Mutations in an antibody Fv modelled against an acylphosphatase

The target is an acylphosphatase from Tropicimonas, possibly one domain of the protein: MEWDVVKVRVHGRVQGVGYRAWCREEAAVRGLNGWVRNESDGSVTVLIAGPTSTVAEMARLLEHGPSAARVTEVESAHHSGKVAQGFRIEL

The starting Fv, numbered sequentially along each chain, is: VH: EVQLVESGGGLVQPGGSLRLSCAASGFTFSIYLMHWVRQAPGKGLEWVAYIYIRRGETYYADSVKGRFTISADTSKNTAYLQMNSLRAEDTAVYYCARSLGRIEFFFGTLAYWGQGTLVTVSS VL: DIQMTQSPSSLSASVGDRVTITCRASQSISNYLAWYQQKPGKAPKLLIYSTVVLESGVPSRFSGSRSGTDFTLTISSLQPEDFATYYCQQSYDTSSLTFGQGTKVEIK

All structures are computed, and the effects reported come from interface scores rather than from experiment.

The first candidate changes VL valine 52, in CDR-L2, to phenylalanine, and the predicted effect is negative. The valine only grazes target Ser53, and with the larger ring the complex cannot be modelled reliably. The starting design remains the reference.

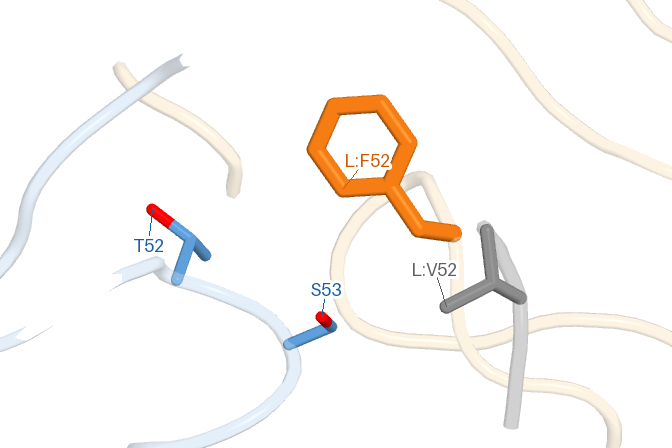
VL valine 52 to phenylalanine beside target Thr52 and Ser53, with the old side chain gray, the new one orange and target residues blue. Here and below, any dashes link polar atoms that lie close in one sampled model; the text goes by what most predictions agree on, which may be fewer bonds.

Mutation of the neighbouring VL valine 53 to serine is inferior by the score. The valine rests against Ser53 in a target helix, while the serine variant finds no dependable placement. A small polar group may be a poor substitute for this nonpolar contact.

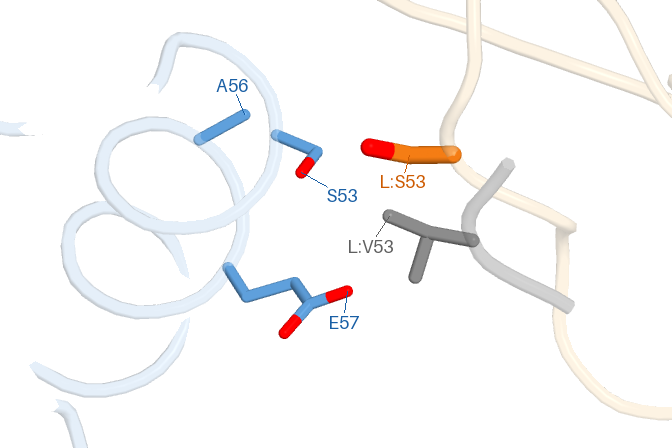
VL valine 53 to serine, with target Ser53, Ala56 and Glu57.

In CDR-H3, VH leucine 100 to phenylalanine has a negative predicted effect. The leucine lies against target Arg60. No trustworthy complex emerges with phenylalanine, perhaps because the ring needs more room than is available.

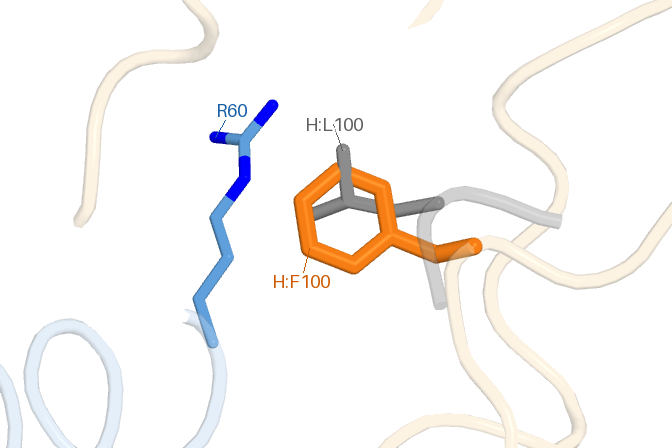
VH leucine 100 to phenylalanine, with target Arg60.

One position along, VH glycine 101 to tyrosine scores below the reference. The glycine makes only marginal contact with target Glu63, and the tyrosine leaves the binding geometry uncertain.

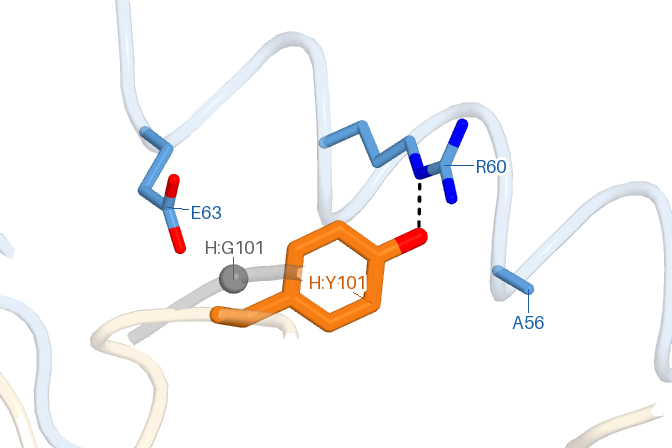
VH glycine 101 to tyrosine, with target Ala56, Arg60 and Glu63.

Changing VH glycine 101 to isoleucine is also inferior, again without a reliable model. The loop may need either the space or the backbone freedom that glycine provides.

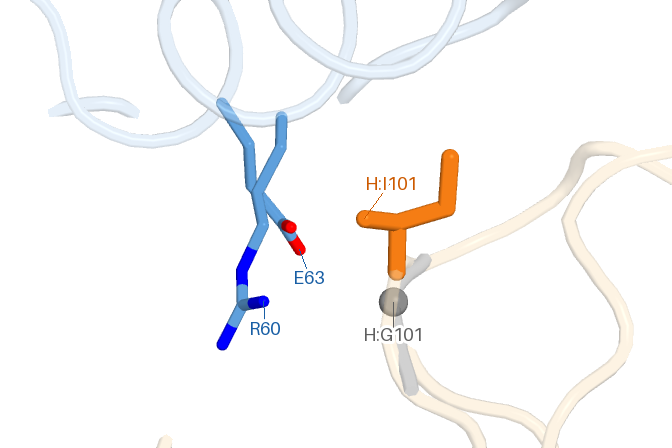
VH glycine 101 to isoleucine, with target Arg60 and Glu63.

For VL valine 53 to glutamate, the predicted effect is negative. The valine's contact with target Ser53 gives way to an unresolved pose. Together with the serine result, this suggests a preference for a nonpolar side chain.

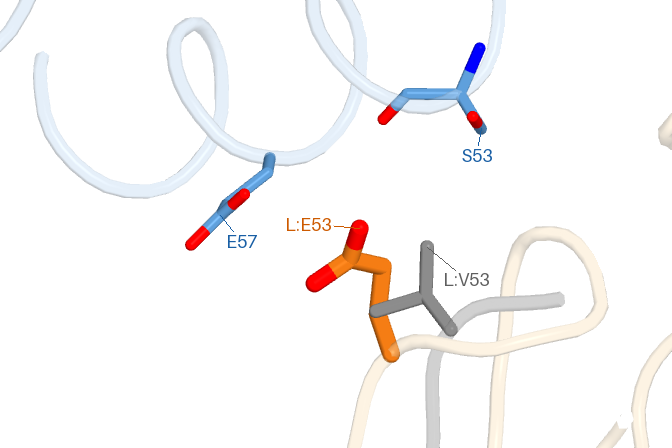
VL valine 53 to glutamate, with target Ser53 and Glu57.

In CDR-H2, VH tyrosine 52 to arginine is superior by the score. The tyrosine has no consistent partner, whereas the arginine forms a salt bridge with Glu73 on a target strand. VH Arg55 also pairs with target Glu75, and VH Glu104 and Phe105 gain backbone hydrogen bonds to target Ser76, although VL Asn31 leaves target Thr52. Added positive charge appears to suit this acidic strand. The candidate becomes the reference.

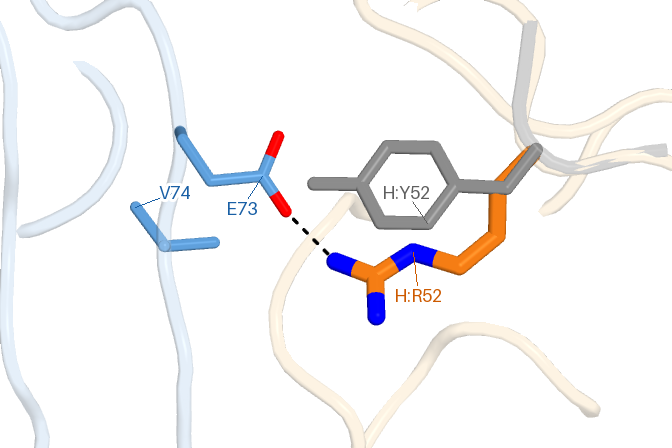
VH tyrosine 52 to arginine, with target Glu73 and Val74 and the old binder superimposed on the new pose.

Replacing VL tyrosine 32, in CDR-L1, with methionine gives a negative predicted effect. In the reference, the tyrosine both hydrogen bonds to target His78 and packs against it. Methionine, lacking the ring and the hydroxyl, scarcely reaches the histidine, which probably accounts for the decline.

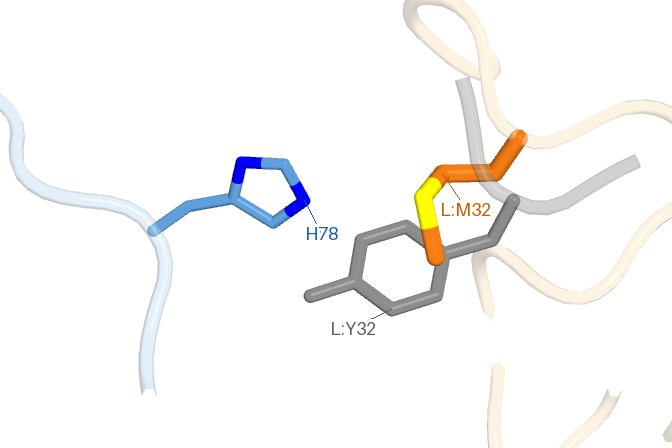
VL tyrosine 32 to methionine, with target His78.

With VH leucine 100 to serine, the predicted effect is positive. Packing against target Arg60 is exchanged for a backbone hydrogen bond to it. Further along the loop, VH Phe105 moves from target Ala56 to Ser76 and Ala77, VH Phe106 reaches target Asp4, and VH Ile103 and Glu104 lose their contacts with Ser76. Given the phenylalanine result, a small residue seems to let the loop settle better. The serine is carried into the new reference.

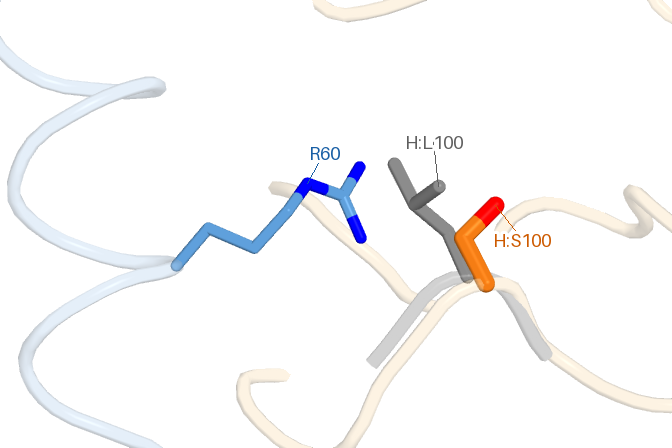
VH leucine 100 to serine, with target Arg60.

In CDR-L1, VL serine 30 to arginine is essentially neutral by the score. The serine brushes target Asp4, while the arginine lies against target His78 and hydrogen bonds to it. The added contacts bring no evident benefit, and the serine stays.

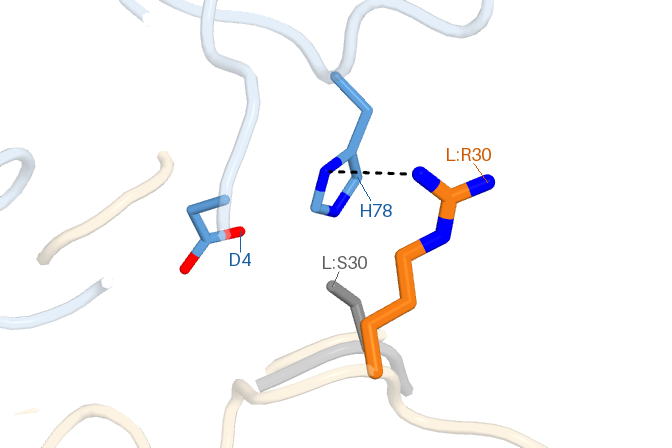
VL serine 30 to arginine, with target Asp4 and His78.

On the current reference, VL valine 52 to phenylalanine is inferior. The valine now packs against target Glu2 and Thr52, and the phenylalanine does the same, but VL framework residue Arg66 loses its salt bridge to Glu2. The extra bulk may disturb that pairing.

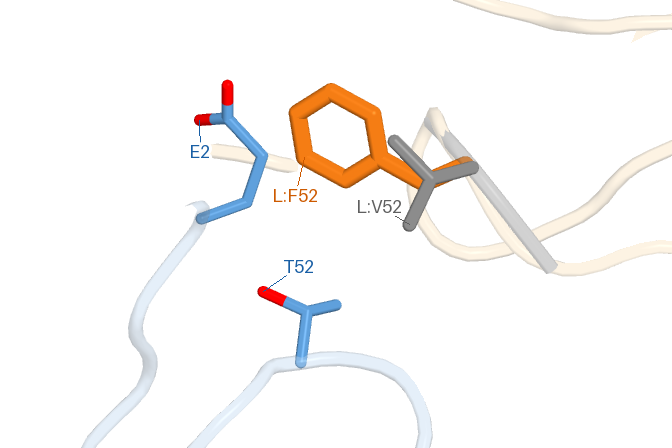
VL valine 52 to phenylalanine, with target Glu2 and Thr52.

The mutation of VH glutamate 104 to lysine, in CDR-H3, has a positive predicted effect. The glutamate hardly meets target Ser76, whereas the lysine hydrogen bonds to it through the backbone. VH Arg102 gains a salt bridge with target Glu63 and gives up a hydrogen bond to the target Val71 backbone. VH Phe105 shifts from Ser76 to target Asp4 and Val6, and VH Ile103 leaves target Ala59. The lysine forms no salt bridge itself, so the benefit may come from charge reversal near an acidic surface or from the loop's adjustment. This candidate is now the reference.

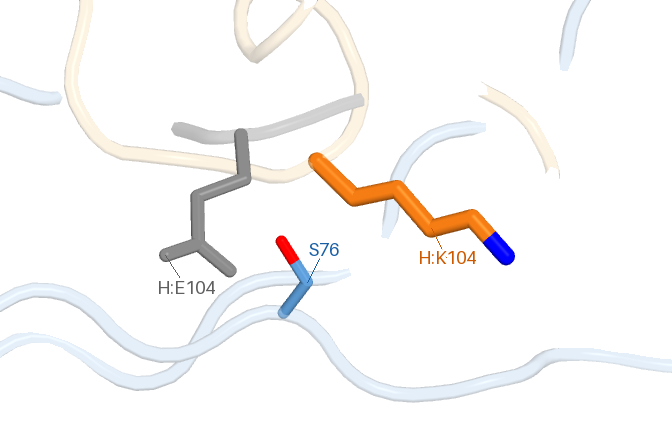
VH glutamate 104 to lysine, with target Ser76.

In the same loop, VH phenylalanine 106 to tyrosine is inferior by the score. The phenylalanine covers Ala56, Ala59, Arg60 and Glu63 along the target helix. The tyrosine hydrogen bonds to the Ala56 backbone but packs only against Ala59 and Arg60. Although VH Ile103 regains Ala59, VH Phe105 loses target Asp4, Val55 and Ala56. Accommodating the hydroxyl seems to cost more in packing than the bond returns.

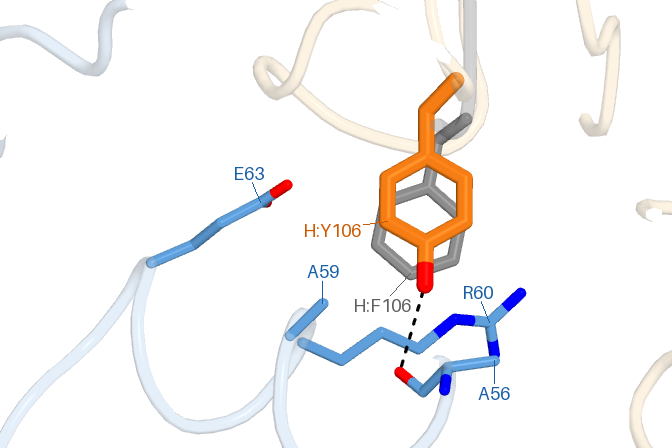
VH phenylalanine 106 to tyrosine, with target Ala56, Ala59, Arg60 and Glu63.

In CDR-H1, VH isoleucine 31 to aspartate has a negative predicted effect. Both residues merely skim target Thr72, and VL Tyr49 loses its packing against target Ala56. The local contacts do not explain the result, though added negative charge may be unwelcome near the acidic strand.

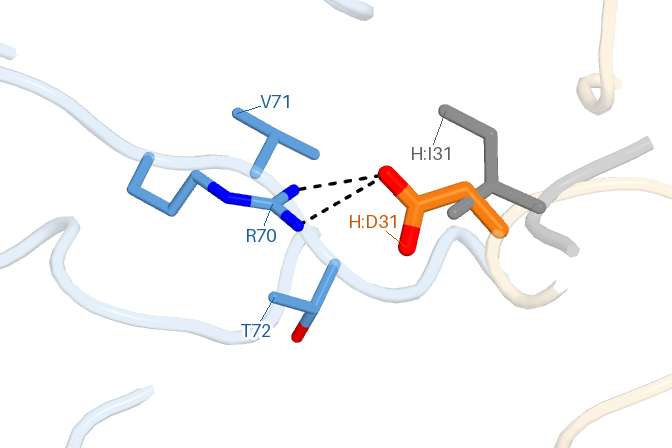
VH isoleucine 31 to aspartate, with target Arg70, Val71 and Thr72.

For VH glycine 101 to proline, the predicted effect is strongly negative. The glycine's slight contact with target Glu63 is replaced by a complex that cannot be placed with confidence. Proline adds bulk and restricts the backbone, so the result fits the same explanation as tyrosine and isoleucine.

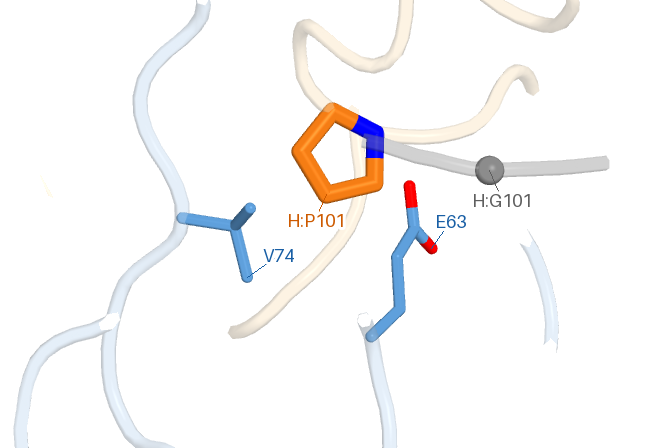
VH glycine 101 to proline, with target Glu63 and Val74 and the variant superimposed on the earlier design's pose.

Changing VL valine 52 to glycine is far inferior by the score. Packing against target Glu2 and Thr52 disappears, as do the hydrogen bond from VL Asn31 to Glu2 and the salt bridge from VH Arg102 to target Glu63. With phenylalanine also disfavored, the position appears to need a side chain of moderate size.

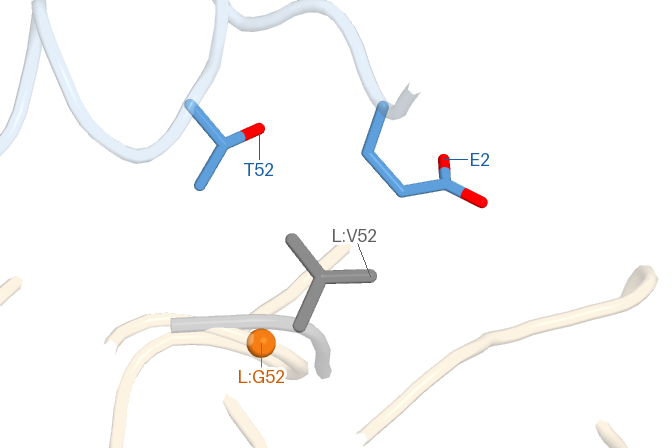
VL valine 52 to glycine, with target Glu2 and Thr52.

In CDR-H3, VH arginine 102 to lysine gives a negative predicted effect. The lysine preserves the salt bridge, packing and its own backbone hydrogen bond with target Glu63, but lacks the arginine's hydrogen bond to the Glu63 backbone. Charge alone seems insufficient, plausibly because the guanidinium group offers more hydrogen bond donors.

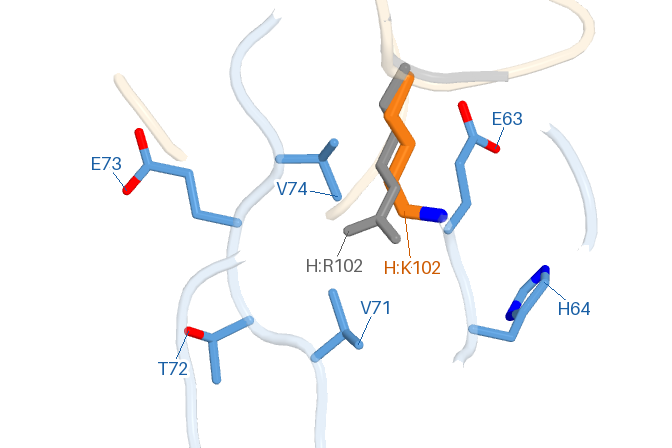
VH arginine 102 to lysine, with target Glu63, His64 and Val71 through Val74.

The best design carries three VH mutations: tyrosine 52 to arginine, leucine 100 to serine and glutamate 104 to lysine. It is far superior to the starting Fv by the score, and its predicted interface is moderately confident.

Its sequence is: VH: EVQLVESGGGLVQPGGSLRLSCAASGFTFSIYLMHWVRQAPGKGLEWVAYIRIRRGETYYADSVKGRFTISADTSKNTAYLQMNSLRAEDTAVYYCARSSGRIKFFFGTLAYWGQGTLVTVSS VL: DIQMTQSPSSLSASVGDRVTITCRASQSISNYLAWYQQKPGKAPKLLIYSTVVLESGVPSRFSGSRSGTDFTLTISSLQPEDFATYYCQQSYDTSSLTFGQGTKVEIK

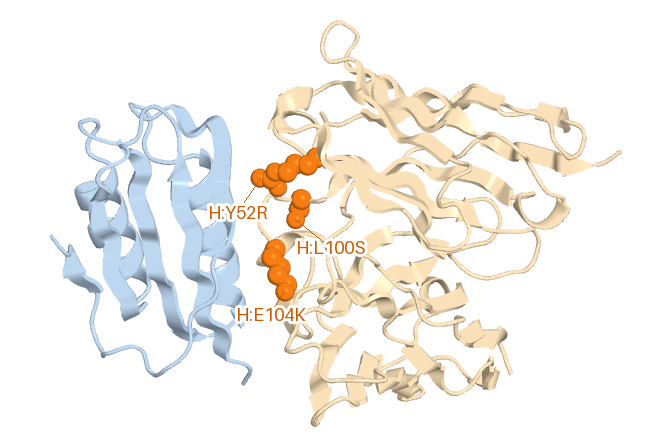
The whole final complex, with the target pale blue, the binder pale orange and side chains that differ from the start as orange spheres.

The predictions favor a binder that combines positive charge with close nonpolar packing. VH Arg52 and Arg55 meet the target's acidic strand at Glu73 and Glu75, VH Arg102 holds Glu63 more effectively than lysine does, and lysine is preferred to glutamate at VH 104, beside target Ser76. The hydrophobic core of the contact is VH Ile103 against target Val8 and Val74, VH Phe105 against target Val6, Val55 and Ala56, and VH Phe106 along the target helix from Ala56 to Glu63. Target Arg60 is served by hydrogen bonds from a small VH Ser100 and from VL Tyr49, while compact valines at VL 52 and 53 fit the surface around target Glu2, Thr52 and Ser53.

The predictions disfavor bulk at VH 100, replacement of VH Gly101, a hydroxyl on the VH 106 ring, acidic residues at VH 31 and 104, and methionine in place of VL Tyr32. They also argue against polar residues at VL 53 and a much larger or smaller residue at VL 52.